# Mutating a minibinder against a YokE-like PH domain

The binder covers an exposed β-strand edge on its target, a YokE-like PH domain-containing protein from an unclassified Ruminococcus. Hydrophobic side chains flank this edge, and loops rich in acidic residues surround it.

Target sequence: MNRAYLDSLPEVRNKYGFQLKDDEKVVFTCKLAVFGTSQGAMLGGDNTVFALTNQRIMANNGRGIWCVSISDEDIAGYSLVNKGKFIFKERYALVMLKDLLAYGEDGELTLDGFRFYFSKRNEAAFDAIMQQVMQ

Starting binder sequence: MRRRRRRRRFSLTAAVKKDGKRTFQEREVEVPAGSEEELARLWDEFVREVMADPDARVIIIYIREREE

A model of the two together, with the target as the first chain:
Amino acid sequence: MNRAYLDSLPEVRNKYGFQLKDDEKVVFTCKLAVFGTSQGAMLGGDNTVFALTNQRIMANNGRGIWCVSISDEDIAGYSLVNKGKFIFKERYALVMLKDLLAYGEDGELTLDGFRFYFSKRNEAAFDAIMQQVMQ
Amino acid sequence: MRRRRRRRRFSLTAAVKKDGKRTFQEREVEVPAGSEEELARLWDEFVREVMADPDARVIIIYIREREE
């Protein structure tokens, strides 16, 4: 993954107040329309805030924070999904993880990836960055 | 009619992956009903403590209300 590209991007204001590490900067941030698991289970609605930093992908749905380092150890893949037909078309950014994440009470819940549903403009901006990162 | 002031109990949990190992941290907090600002302060403190580890690679932090 091209971390140097992320480091080269101009910092944007940390509008939603994500807790950052000492050498971390936000390079893109927005609200999501929907936040979900790789299989489409909802983790959050349109109150979900999102940040891409030079180190991590972060989301906060008001009841939790999900945070993944941008590294080959943790991210298995990224794609922009466009599926369905006519009025049932669906678009989202998909980030797959290399390992299952255990969470919930006593580690009973698991997930292997995230769907991020953006507005058209925010999706295009995020995808442009991620295409460079994933090269 | 007088109503008893209810206390609400919450579990603050972090699932963290560090050095290829998965760990959980849990903190229980109890606040009076209607004390959302105090709950928010306790949440923010927990988040800061969890996020302070520079070597943590995957972090999931969540809050659940406990019934009782």

Strand 3 of the 68-residue binder pairs with the target's backbone from R63 to S69, while its helix and other strands touch the neighboring surface. All structures and outcomes here are computed, not measured, with each mutation's effect inferred from how the predicted interface scores. Each mutant is made from and compared with the template, the best design so far.

## 1. P54->E

What does P54->E do in the binder loop leading into strand 3?

Result: The mutant ranks about level with the template, and proline stays. Glutamate keeps the backbone hydrogen bond to target K21, packs against that lysine and adds a hydrogen bond to the backbone of target D22. Its negative charge also lies near that of D22, which may offset the gains.

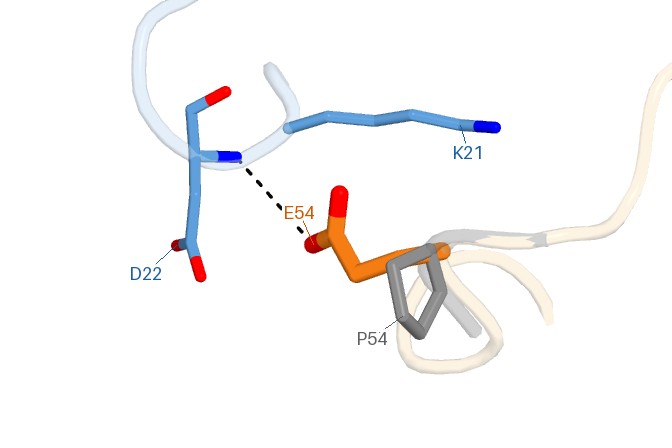
P54->E is shown with the old side chain in gray, the new one in orange and target K21 and D22 in blue. Dashes in these pictures mark polar contacts in a single prediction; the text goes by what most predictions agree on, which may be fewer bonds.

## 2. R66->F

How does R66->F, in the loop after the binder's third strand, fare?

Result: Predicted binding is weaker, so the mutation is dropped. Arginine's salt bridge to target E105 disappears, and phenylalanine finds no lasting partner. Farther away, binder R57 loses its backbone pairing with target S69 and its hydrogen bond to target S71. The cost may therefore come from the bulky ring unsettling the strand, rather than from the missing charge.

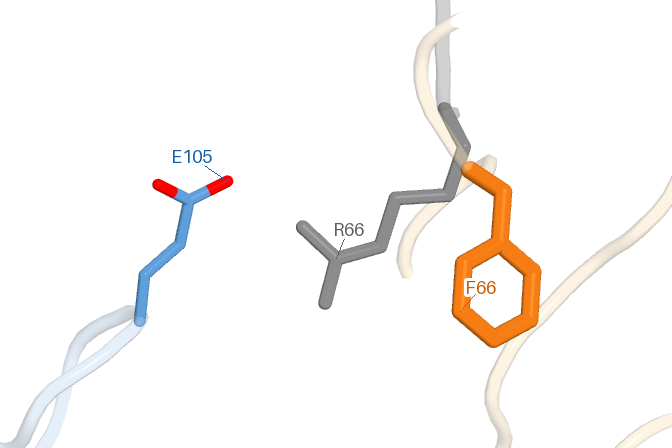
R66->F is shown with target E105.

## 3. V58->I

V58->I adds one carbon to a side chain in binder strand 3. What follows?

Result: The mutant ranks better and becomes the template. Valine rests against the target's charged D74, whereas isoleucine reaches the hydrophobic target residues V68 and L101, probably a better match for an aliphatic group. Binder R48 also gains a backbone hydrogen bond to target Q19, and binder R64 packs against target E105.

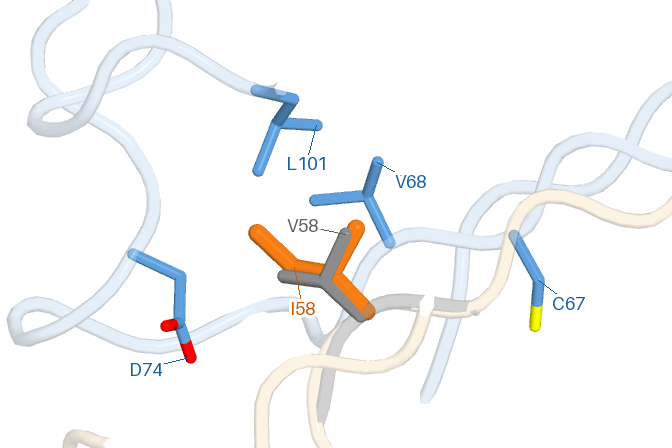
V58->I appears among target C67, V68, D74 and L101.

## 4. A56->Y

What happens when A56->Y places a ring just before binder strand 3?

Result: The score hardly moves, and alanine is retained. Both residues only graze target K21 and S69, so the added bulk appears to find nothing to grip. Elsewhere, binder W43 gains contact with target R63, while binder I58 loses touch with target V68.

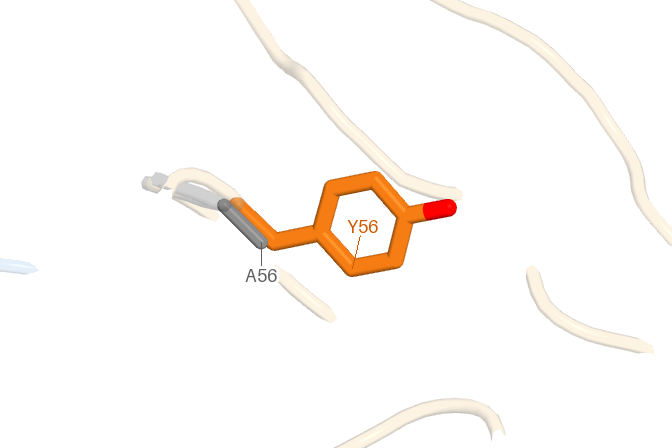
A56->Y is shown with no target residue near enough to draw.

## 5. P54->Q

How does a neutral amide, P54->Q, compare with proline in the same loop?

Result: It scores above the template and is carried forward. Glutamine preserves the backbone hydrogen bond to target K21, adds packing there and bonds to the backbone of target D22. Glutamate makes the same contacts, which suggests that they pay off when no like charge faces D22. In addition, binder W43 meets target R63, and the backbone of binder A56 bonds to target K21.

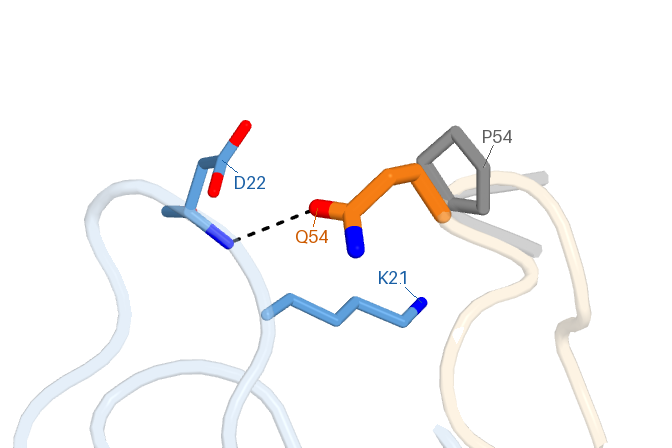
P54->Q is drawn beside target K21 and D22.

## 6. F24->W

Does enlarging an aromatic residue in binder strand 2, F24->W, change the ranking?

Result: The ranking is about the same, so phenylalanine stays. Tryptophan lies against target G104 and E105 instead of Y103, while binder I60 picks up contact with target Y103. The packing seems to be redistributed without net benefit.

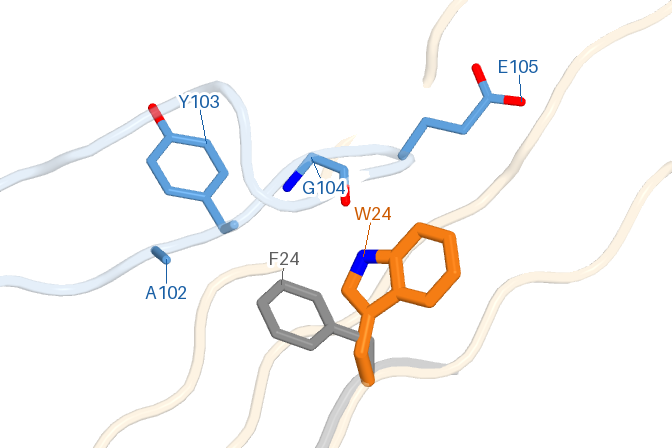
F24->W is shown with target A102, Y103, G104 and E105.

## 7. R66->A

What comes of trimming a side chain in the binder's tail with R66->A?

Result: Predicted binding is essentially unchanged, and the template stands. Alanine gives up the salt bridge to target E105 and makes no stable contact of its own. The bridge thus looks dispensable, at least in this template.

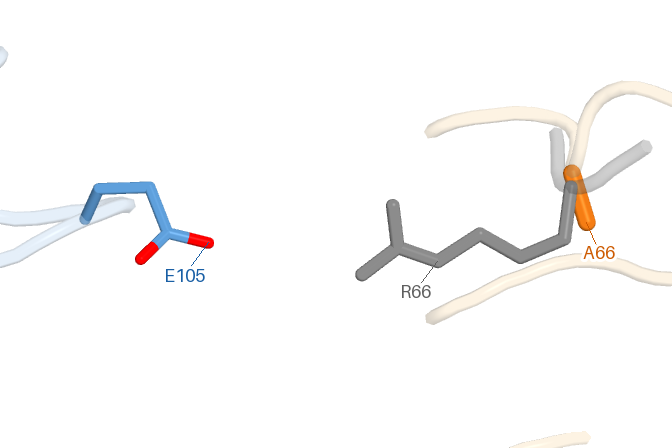
R66->A is pictured with target E105.

## 8. R48->A

How does the design respond to R48->A in the binder's helix?

Result: The mutant scores on a par with the template and is not adopted. The hydrogen bond to target Q19 survives because it uses the binder's backbone, which alanine offers just as arginine does.

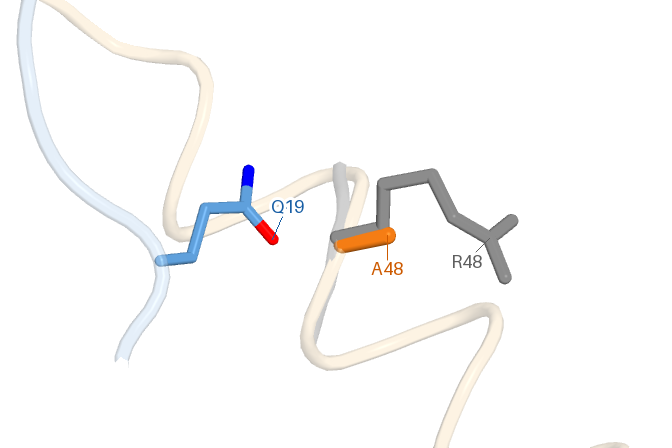
R48->A appears next to target Q19.

## 9. I58->L

I58->L moves a side-chain branch in binder strand 3. How does it rank?

Result: The two isomers rank about equally, and isoleucine remains. Leucine keeps contact with target V68 but loses L101, while binder I60 gains target Y103. This hydrophobic patch apparently accepts either shape.

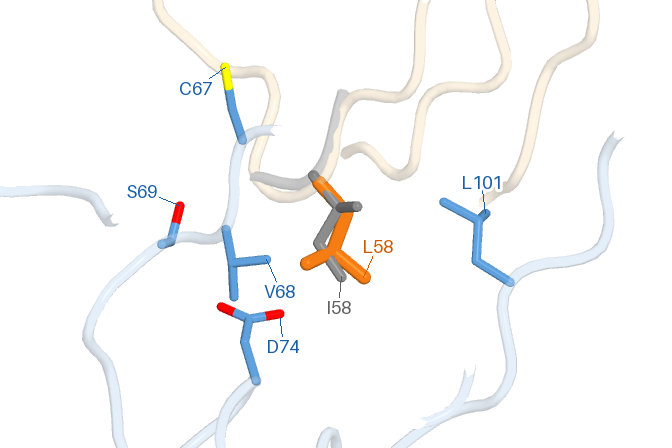
I58->L is shown among target C67, V68, S69, D74 and L101.

## 10. R57->Y

What is the effect of R57->Y at the start of binder strand 3?

Result: The mutant is inferior by the score and is discarded. Tyrosine keeps the backbone bonds to target S69 and packs against S69 and D74, but arginine's salt bridges to target E73 and D74 vanish, along with its hydrogen bond to target S71. Binder I58 also gains contact with target D74. A likely explanation is that packing poorly replaces polar bonds to the two carboxylates.

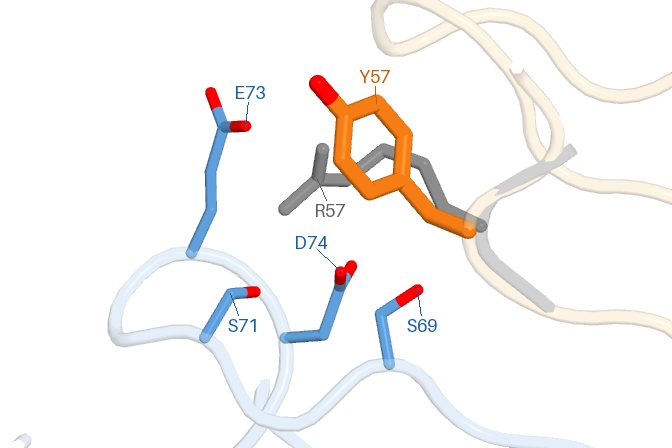
R57->Y is drawn with target S69, S71, E73 and D74.

## 11. R48->S

Where does R48->S, a small polar substitution in the binder's helix, place the design?

Result: It scores alongside the template, which is kept. Serine makes the same backbone hydrogen bond to target Q19 as arginine, and its hydroxyl adds no target contact.

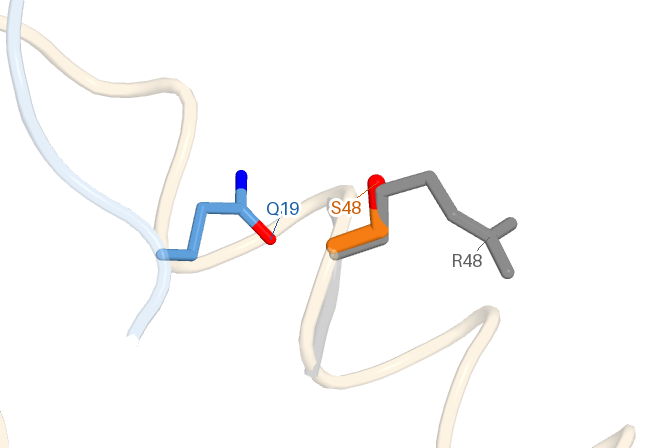
R48->S is shown beside target Q19.

## 12. R66->N

What does a short amide do in the binder's tail, as R66->N?

Result: There is no clear change in predicted binding, and arginine stays. Asparagine loses the salt bridge to target E105 without finding another partner, while binder I60 gains packing with target Y103. Again, the positive charge seems optional.

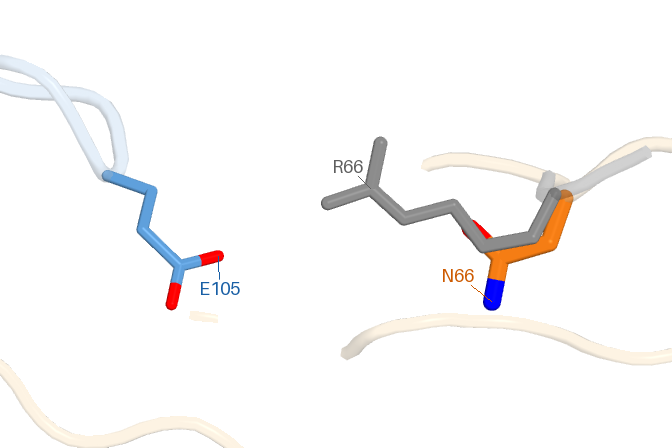
R66->N appears with target E105.

## 13. R57->Q

R57->Q removes a charge from binder strand 3. How does the mutant score?

Result: It scores about the same and is not carried forward. Glutamine retains the backbone bonds to target S69, loses the bond to S71 and replaces the salt bridges to target E73 and D74 with hydrogen bonds. Set against tyrosine, this suggests that polar bonding to the acidic pair can suffice. New contacts elsewhere may also compensate: binder I58 touches target D74, and binder R64 forms a salt bridge with target E108.

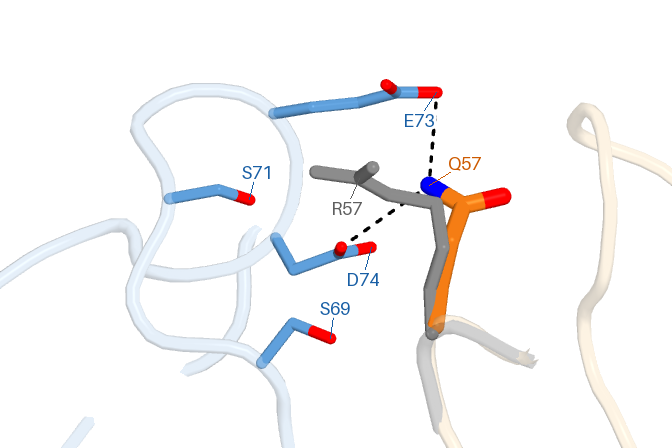
R57->Q is pictured with target S69, S71, E73 and D74.

## 14. R48->L

How does a hydrophobic substitution in the binder's helix, R48->L, fare?

Result: Neither design is clearly superior by the score, so the template holds. Leucine maintains the backbone hydrogen bond to target Q19 but picks up no packing with the target.

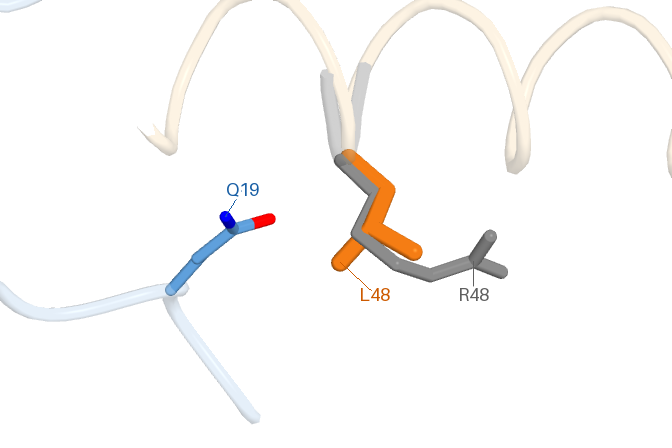
R48->L is drawn next to target Q19.

## 15. A15->V

What does A15->V bring to binder strand 1?

Result: The rank is little changed, and alanine is kept. Alanine has no consistent target contact, and valine only brushes target A102 and Y103, probably too lightly to matter. Added packing of binder R22 with target L101, and of binder Q54 with target D22, brings no evident advantage.

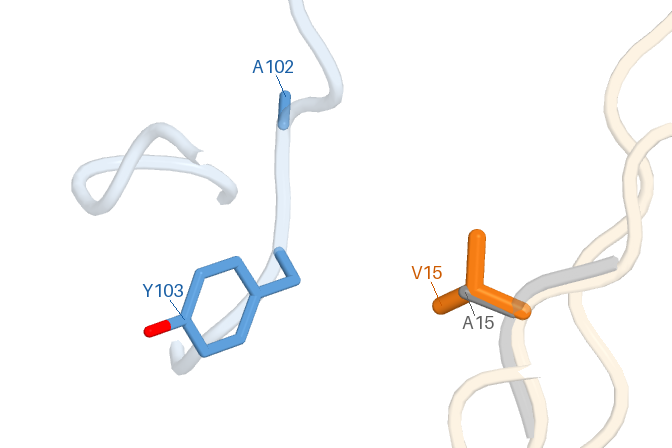
A15->V is shown near target A102 and Y103.

## 16. F24->I

What happens when F24->I makes an aromatic position in binder strand 2 aliphatic?

Result: Predicted binding stays much the same, and phenylalanine remains. Isoleucine loses the packing against target Y103 and forms nothing lasting in its place. Together with the tryptophan mutant, this suggests a peripheral position.

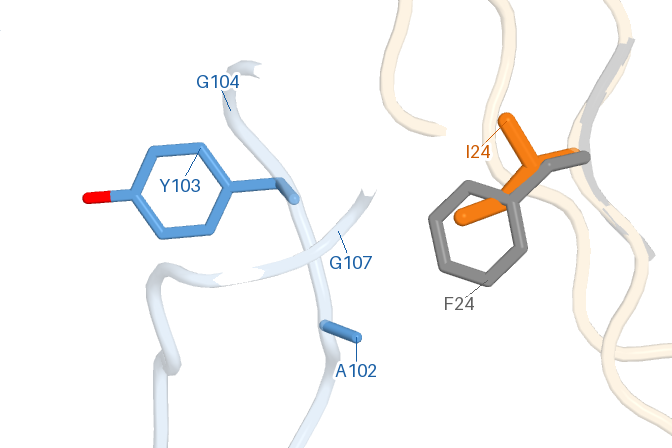
F24->I appears with target A102, Y103, G104 and G107.

## 17. R48->N

How does R48->N in the binder's helix compare with the template?

Result: It roughly ties and is set aside. Asparagine keeps the backbone hydrogen bond to target Q19 and also packs against it, but this extra contact seems to add little.

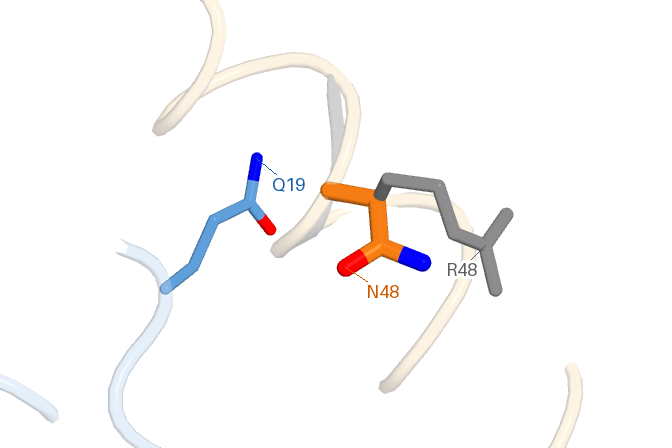
R48->N is pictured beside target Q19.

## 18. I58->P

What follows from I58->P in binder strand 3?

Result: The mutant ranks far worse and is rejected. Packing with target V68 and L101 gives way to glancing contact with target K21, R56 and C67. The binder's helix also loses three contacts: W43 with target R63, R48 with target Q19 and M51 with target C67. New ones link binder M51, D53 and Q54 to target R56, K21 and D22, respectively. Proline lacks an amide hydrogen and restricts the backbone, so it probably distorts the strand and shifts the binder.

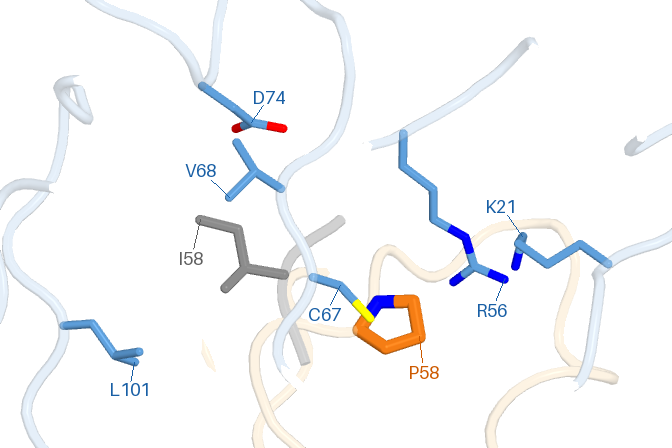
I58->P is shown with target K21, R56, C67, V68, D74 and L101.

## The best design and what the target wants

The best design is V58->I/P54->Q, which ranks far better than the starting binder.

Final sequence: MRRRRRRRRFSLTAAVKKDGKRTFQEREVEVPAGSEEELARLWDEFVREVMADQDARIIIIYIREREE

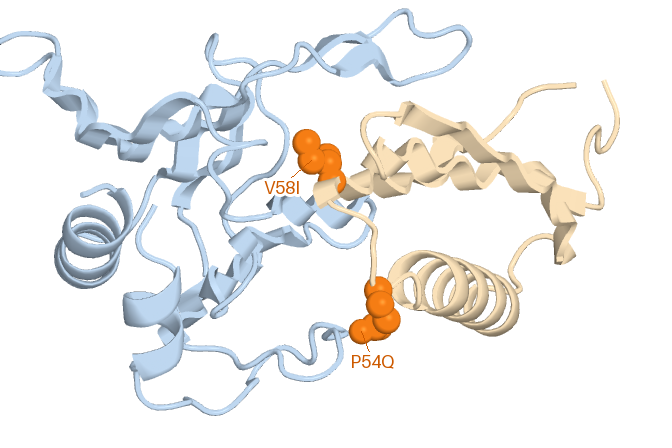
The final complex has the target in pale blue and the binder in pale orange, with the side chains changed by V58->I/P54->Q as orange spheres.

The predictions favor a regular binder strand whose residues 57, 59, 61 and 63 pair with the backbone of target S69, C67, I65 and R63. Binder W43, V47, M51, I60 and Y62 pack around this pairing, and binder K17 forms salt bridges with target D74 and D99, although no mutant tests these supporting residues.

At binder position 58, the predictions prefer isoleucine or leucine, facing the hydrophobic patch around target V68. At 54 they favor neutral glutamine, which engages target K21 and D22 without bringing a like charge to the aspartate. At 57 they favor a hydrogen-bond donor that reaches target E73 and D74, either arginine or glutamine.

Binder positions 15, 24, 48 and 56 tolerate the substitutions tried, and 66 accepts alanine or asparagine. Glutamate at 54 brings no gain. For predicted binding, the choices to avoid are tyrosine at 57, phenylalanine at 66 and, above all, proline at 58.